Engineer: This site mixes oily side chains with charges of both signs, across helices and loops. How does an antibody bury the first without stranding the second? The target is a VapC family toxin of a type II toxin-antitoxin system from Verrucomicrobiales.

Target sequence: MDYLLDTHTLLRALFEPTKLGKKTRKLIEDTLNSIHVSPISYWEISLKHGLGKLILPKTDPSEIPQACRDQGFTASPASADVLSTFHQLPVNADHRDPFKRLIIWQAIQNGHALVSRDRSMAFYIDHGLKLAK

Starting antibody Fv: VH: DVKLVESGGGLVKLGGSLKLSCAASGFTFSKYHMSWVRQTPEKRLELVAVIYKDGDKIYYPDTVKGRFTISRDNAQNTLYLQMSSLKSEDTALYYCARDNGFPILAMDYWGQGTTLTVSS VL: DVVMTQTPLSLPVSLGDQASISCRSSQSVQDIDAIKYLHWYLQKPGQSPKLLIYKEALRFSGVPDRFSGSGSGTDFTLKISRVEAEDLGVYFCSQLYSDQETFGGGTKLEIK

Structure prediction before any mutation:
């Protein structure tokens, strides 16, 4: 099964795996699953870190891609087609985070199930989003 | 297998300078952040400096900032601490520590330490 | 600035007893936008500190399963289920925030 992590779940999986729910941790640790990471998450982490809005413990954002590879996570590219068609994702008035919306769009276009704790994700099911159970 | 050996400690007068060295072996030095931690005569532990594996990011607490300089030579597997404007409160046993990166993110191996004594 | 307070300062035990050591941080360790860790180190007599527990509850390599760490927020506990002679020494907690690591004052575990 192909799963895409949102940025929050990625940070939990790398730095605070005990704060994942048991179900999510088992999903990520199951070797039959392919766990994908978006370049948008790397950009969000780097941007927020540089702005002082995300504090990482003795870790520079440039170290995150290798940490993901060491966990067996797969880099999932955001193609030009994904990026250039992002405007087709309907706007939810209660969910406007551009990083998360672009990750959602990537999941839809690539047929990946999104792993997220954000309850506003239900809106996007009607627009082709698959959610991890 | 991991070995960290500090050297260069000694007796120094107030306002003096001293350079500490730490020779590392038994691991790929260039893959690890490195730290200096000191233990005061009262046995308190205090972080002194951190240097990232590439040498491109450095942290000092305010107590030493502007007076101490951490550096590393990845070709020689050596960590350094240049200390200047020494104060009596700098008297301590100075440890070199391997600052493990992901997934541990803790100082997993410490040397035996080298003693700095600052006298009037 | 973070203050790490350890209690007790000294903990006399008999061999085989359970021991419990507390560490309190002046700042919460739980923040999604600022990932912080609490670590435990043991300094045996005449030795340098050694990593014991990292990230609140994970045992470092070679650490026996009689050691366990727990806690969240500001309050953390290290437990030793059955104290052995090699467990004697000074236990330090520390909080890692960004590149800054702040240590507690230590708890000396000693035989009655």

Analyst: All structures and rankings here are computed, not measured. Numbering runs sequentially along each chain, not by an antibody scheme. Antibody residues are marked heavy or light, and each trial is compared with the baseline, the best design so far.

Engineer: We begin in CDR-L1, with light Q to E at position 30 and A to Y at position 34.

Analyst: The pair ranks lower, so the starting design stays. Light A34 rests against target I55, whereas the tyrosine finds no lasting partner, perhaps being too large. Neither residue at position 30 engages. Farther off, heavy H33 and Y52 lose hydrogen bonds to target E63 and T59.

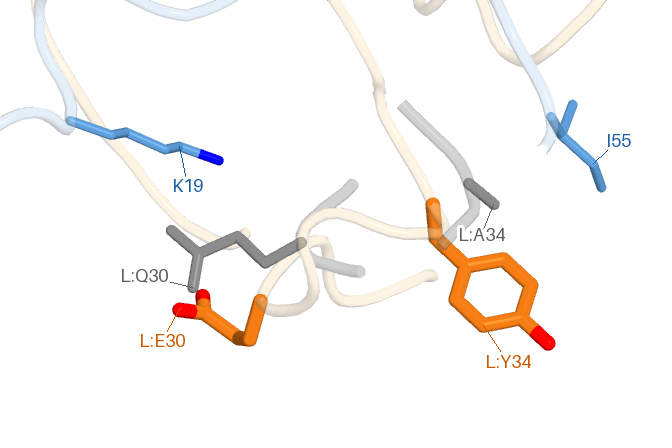
Light A34Y and Q30E near target K19 and I55, with old side chains gray, new ones orange and target residues blue. Only one of the repeated predictions is pictured each time, with dashes for its possible hydrogen bonds; the description keeps to bonds found in a majority of the models.

Engineer: What about light Q to D at position 30, with S to G at position 98 in CDR-L3?

Analyst: That ranks higher and becomes the baseline. Unlike the glutamine, light D30 forms a salt bridge with target K19. Light G98 keeps serine's backbone hydrogen bond to target K58, which needs no side chain. Either change could be responsible.

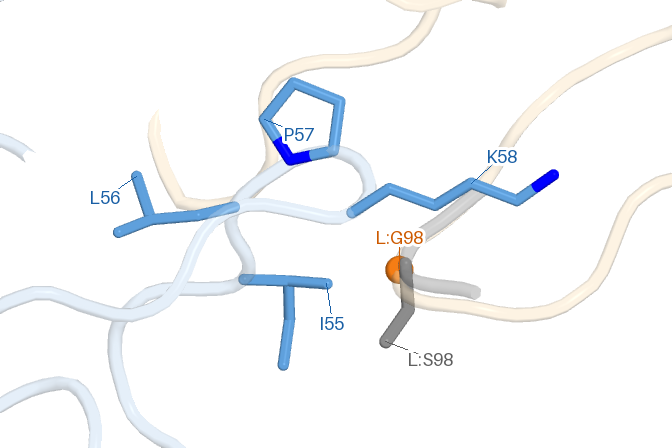
Light S98G beside target I55, L56, P57 and K58.

Engineer: In CDR-H2, take heavy Y to V at position 52 and K to R at position 53.

Analyst: The design ranks far lower. Heavy Y52 lies against target K58, T59 and D60 and hydrogen-bonds to the T59 backbone; the short valine does none of this. Heavy R53, though still positive, loses lysine's salt bridge to target E63.

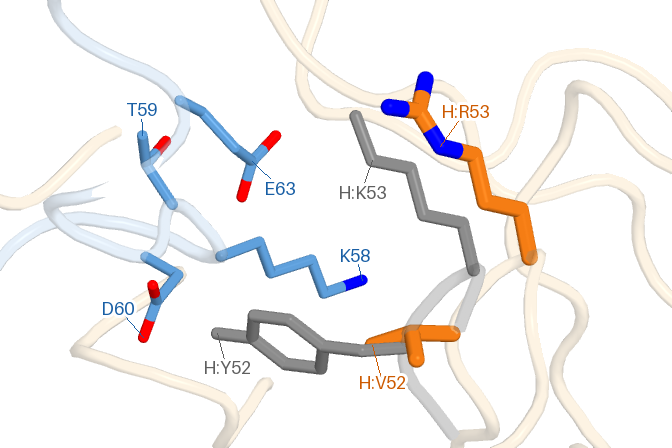
Heavy Y52V and K53R with target K58, T59, D60 and E63.

Engineer: Suppose we make heavy L to N at position 105 in CDR-H3, and light Y to L at position 37 in CDR-L1.

Analyst: This ranks higher, and both carry forward. Heavy N105 still touches target F15 but leaves K58. Light L37 covers target F15 and P57 without tyrosine's hydrogen bond to the F15 backbone. The benefit may lie in contacts gained elsewhere: heavy V50 meets target K58, light D30 pairs with target R12, and light K55 bonds to the target L14 backbone.

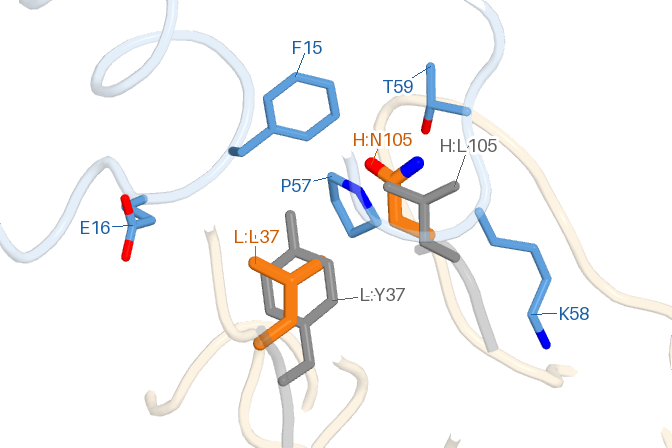
Heavy L105N and light Y37L around target F15, P57 and K58.

Engineer: And heavy D to N at position 99 in CDR-H3, with light L to F at position 58 in CDR-L2?

Analyst: The ranking is about level, so neither is kept. Heavy position 99 trades its salt bridge with target K58 for a hydrogen bond. Light F58 presses on target P17, T18 and R25, a patch leucine only grazes. A loss and a gain may cancel.

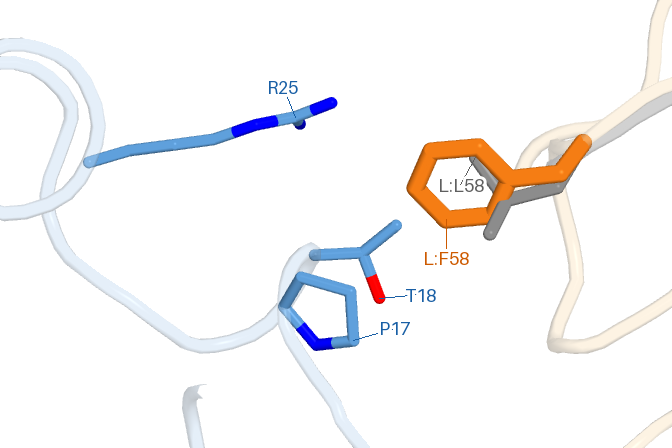
Light L58F against target P17, T18 and R25.

Engineer: In CDR-L3, consider light G to F at position 98 and E to R at position 101.

Analyst: Together they rank far lower. Light F98 keeps the backbone bond and adds contact with target I55. But light R101 puts a positive charge beside target K58, where glutamate was complementary, so repulsion is a plausible cause. Heavy-chain hydrogen bonds to target E63 and T59 also disappear.

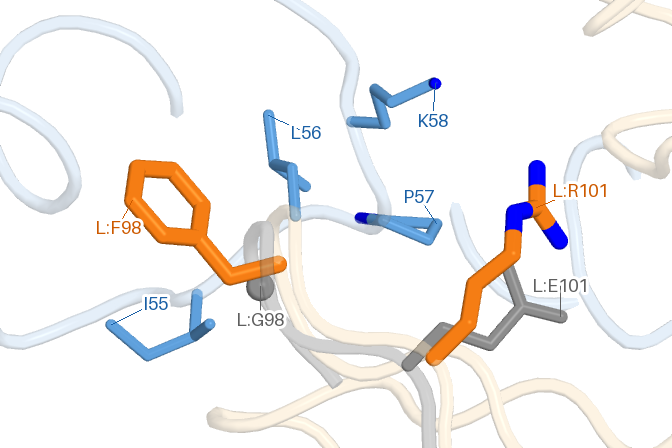
Light G98F and E101R near target I55, P57 and K58.

Engineer: How about heavy F to V at position 102 in CDR-H3, plus light E to Q at position 56 in CDR-L2?

Analyst: They rank about the same, and the baseline stands. Valine preserves phenylalanine's contacts with target L14, A67 and Q71 and adds F15, suggesting this oily patch needs no aromatic ring. Light position 56 only brushes the target either way.

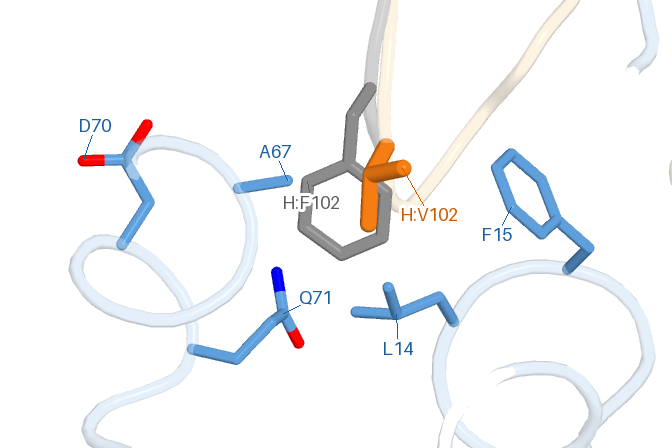
Heavy F102V among target L14, F15, A67 and Q71.

Engineer: Now heavy K to S at position 53, light A to N at position 57 in CDR-L2, and light G to W at position 98.

Analyst: The combination ranks lower. Serine gives up lysine's now faint contact with target E63. Light N57 settles onto target T18, and light W98 adds packing with target I55. Yet, as in the trial with light F98, heavy Y52 loses its bond to target T59 and light D30 its bridge to target R12. Bulk at position 98 may shift the fit.

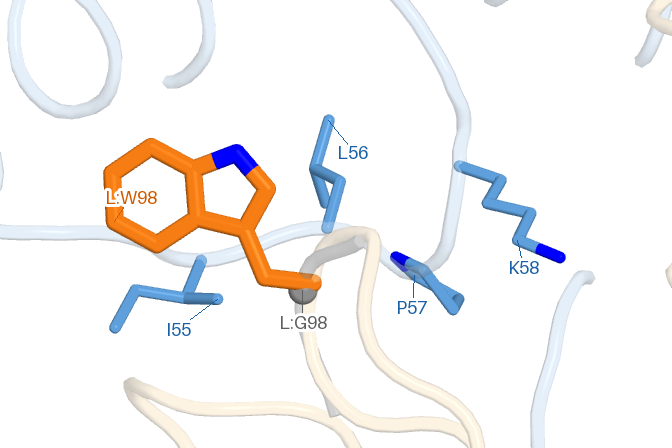
Light G98W beside target I55, L56, P57 and K58.

Engineer: What follows from heavy Y to P at position 52 and light D to E at position 33 in CDR-L1?

Analyst: A lower ranking. The longer light E33 reaches target K48 for a salt bridge and retains the backbone bond to target I55. Proline, however, loses tyrosine's hold on target K58 and T59, and heavy V50 comes off K58 too. Those losses probably outweigh the new bridge.

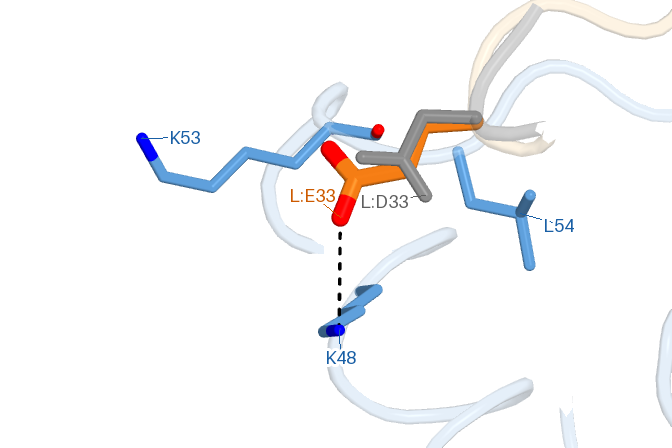
Light D33E with target K48, K53 and L54.

Engineer: Take heavy Y to R at position 52, with light D to Q at position 30.

Analyst: This ranks roughly even and is not adopted. Arginine loses the bond to target T59 but still lies along K58, and heavy K53 regains its bridge to target E63. Light Q30 forfeits the bridges to target R12 and K19, so those may be dispensable.

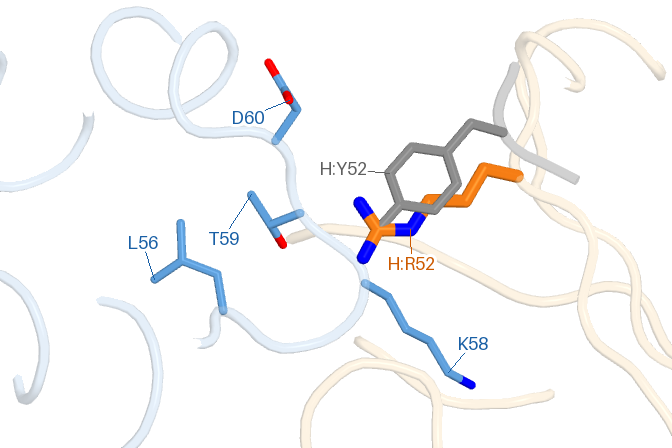
Heavy Y52R near target K58, T59 and D60.

Engineer: Within CDR-L1, what of light D to Y at position 30 and I to L at position 35?

Analyst: The ranking hardly moves, leaving the baseline in place. Tyrosine drops aspartate's salt bridges and gains nothing. Leucine covers target L11, F15, E16 and P57 as isoleucine does, although light positions 33 and 35 lose their backbone bonds to target I55. The contacts don't explain why this costs so little.

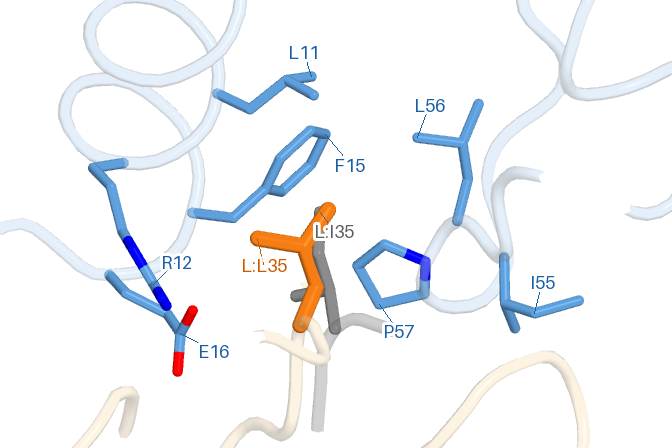
Light I35L among target L11, F15, E16, I55 and P57.

Engineer: In the same loop, try light I to P at position 32 and D to Y at position 33.

Analyst: These rank on a par with the baseline, which stays. Proline keeps target H8 but loses isoleucine's contacts with L11 and R12. Tyrosine adds packing against target T7, L11 and L54 and a hydrogen bond to E44, possibly compensating.

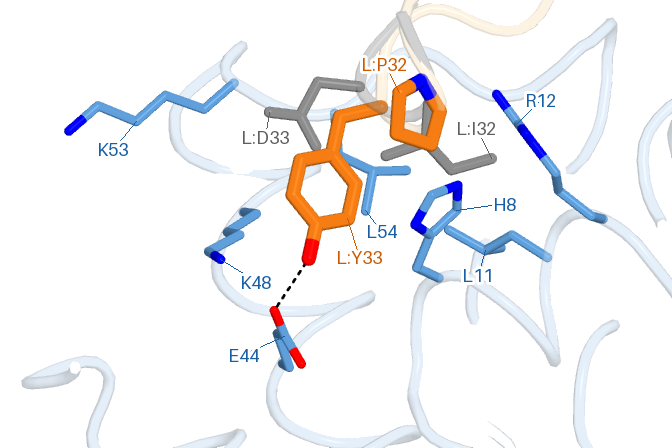
Light D33Y and I32P near target H8, L11, R12, E44 and L54.

Engineer: What if light D to Y at position 33 comes with heavy N to G at position 100 and F to I at position 102, in CDR-H3?

Analyst: That set ranks higher and forms the new baseline. Heavy I102 exchanges target Q71 for F15 while keeping L14 and A67, a nonpolar patch suited to its branched side chain. Heavy position 100 has no stable contact before or after, though glycine may let the loop relax. Light Y33 keeps only aspartate's backbone bond to target I55. No change can be credited alone.

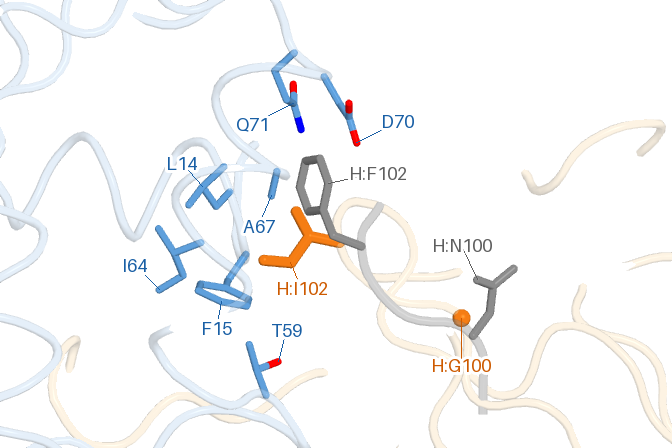
Heavy F102I and N100G near target L14, F15, A67 and Q71.

Engineer: How do heavy Y to S at position 52 and light L to N at position 96, in CDR-L3, compare?

Analyst: They rank lower. Serine loses tyrosine's contacts with target K58 and T59. Light N96 keeps target P57 but loses leucine's contact with K58, and heavy S35 stops bonding to that lysine. Uncovering its long side chain is the likely cost.

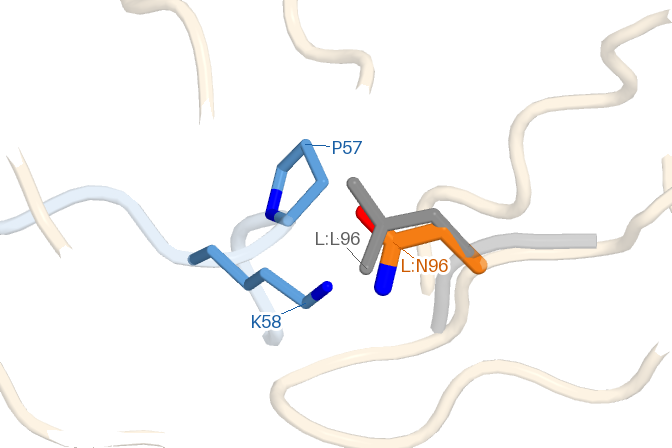
Light L96N beside target P57 and K58.

Engineer: And heavy Y to K at position 52, with heavy D to G at position 99?

Analyst: Lower is where this pair ranks. Both new residues merely skim target K58, sacrificing tyrosine's packing and aspartate's salt bridge. New bridges from heavy K53 and K57 to target E63 and D60 apparently cannot make up for that.

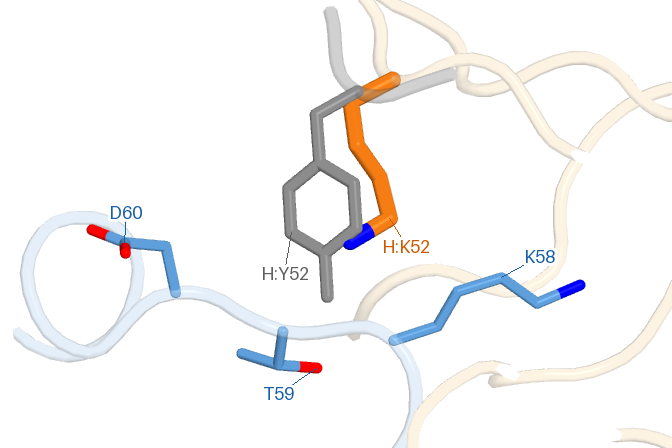
Heavy Y52K near target K58, T59 and D60.

Engineer: Consider light D to L at position 30 and I to P at position 32.

Analyst: The rank is essentially unchanged, so the baseline holds. Leucine loses the bridges to target R12 and K19 but also removes a negative charge near target E16. Proline loses isoleucine's packing on target H8, L11 and R12. This edge appears to contribute little.

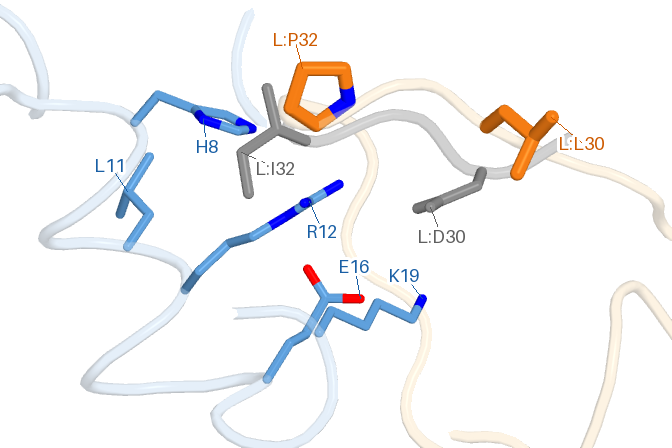
Light I32P and D30L with target H8, L11, R12, E16 and K19.

Engineer: Which design is best overall, and what does this target want?

Analyst: The best carries heavy G100, I102 and N105 with light D30, Y33, L37 and G98. It ranks far higher than the start, with a confidently predicted interface.

Final sequence: VH: DVKLVESGGGLVKLGGSLKLSCAASGFTFSKYHMSWVRQTPEKRLELVAVIYKDGDKIYYPDTVKGRFTISRDNAQNTLYLQMSSLKSEDTALYYCARDGGIPINAMDYWGQGTTLTVSS VL: DVVMTQTPLSLPVSLGDQASISCRSSQSVDDIYAIKLLHWYLQKPGQSPKLLIYKEALRFSGVPDRFSGSGSGTDFTLKISRVEAEDLGVYFCSQLYGDQETFGGGTKLEIK

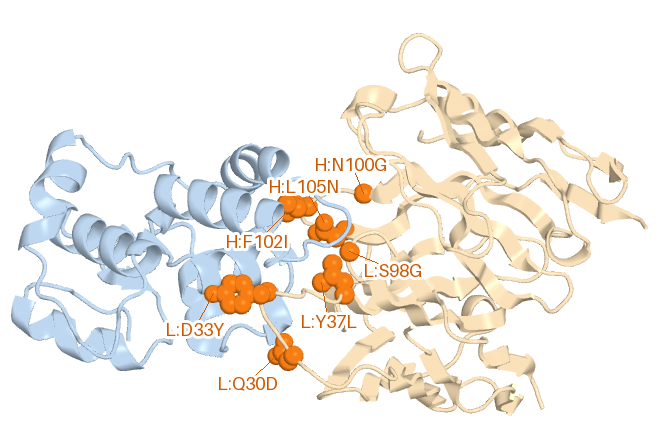
The final complex, with the target pale blue, the antibody pale orange and side chains that differ from the start as orange spheres.

Analyst: The predictions favor enclosing target K58. Heavy H33, V50 and Y52 and light L96 flank it, while heavy S35 and D99 meet its charged tip. Heavy position 52 seems to need a side chain that stays against it, as tyrosine and arginine do, and position 99 an acidic or polar partner.

They also favor nonpolar side chains at heavy 102 and light 35 and 37 over target L14, F15 and P57, and backbone bonds to target I55 and K58, with a small residue at light 98. Light positions 30 and 32 look tolerant. Since most changes come in groups, the cautions are inferences: avoid bulk at light 34 and 98, positive charge at light 101, and giving up contacts with target K58 for salt bridges at the rim.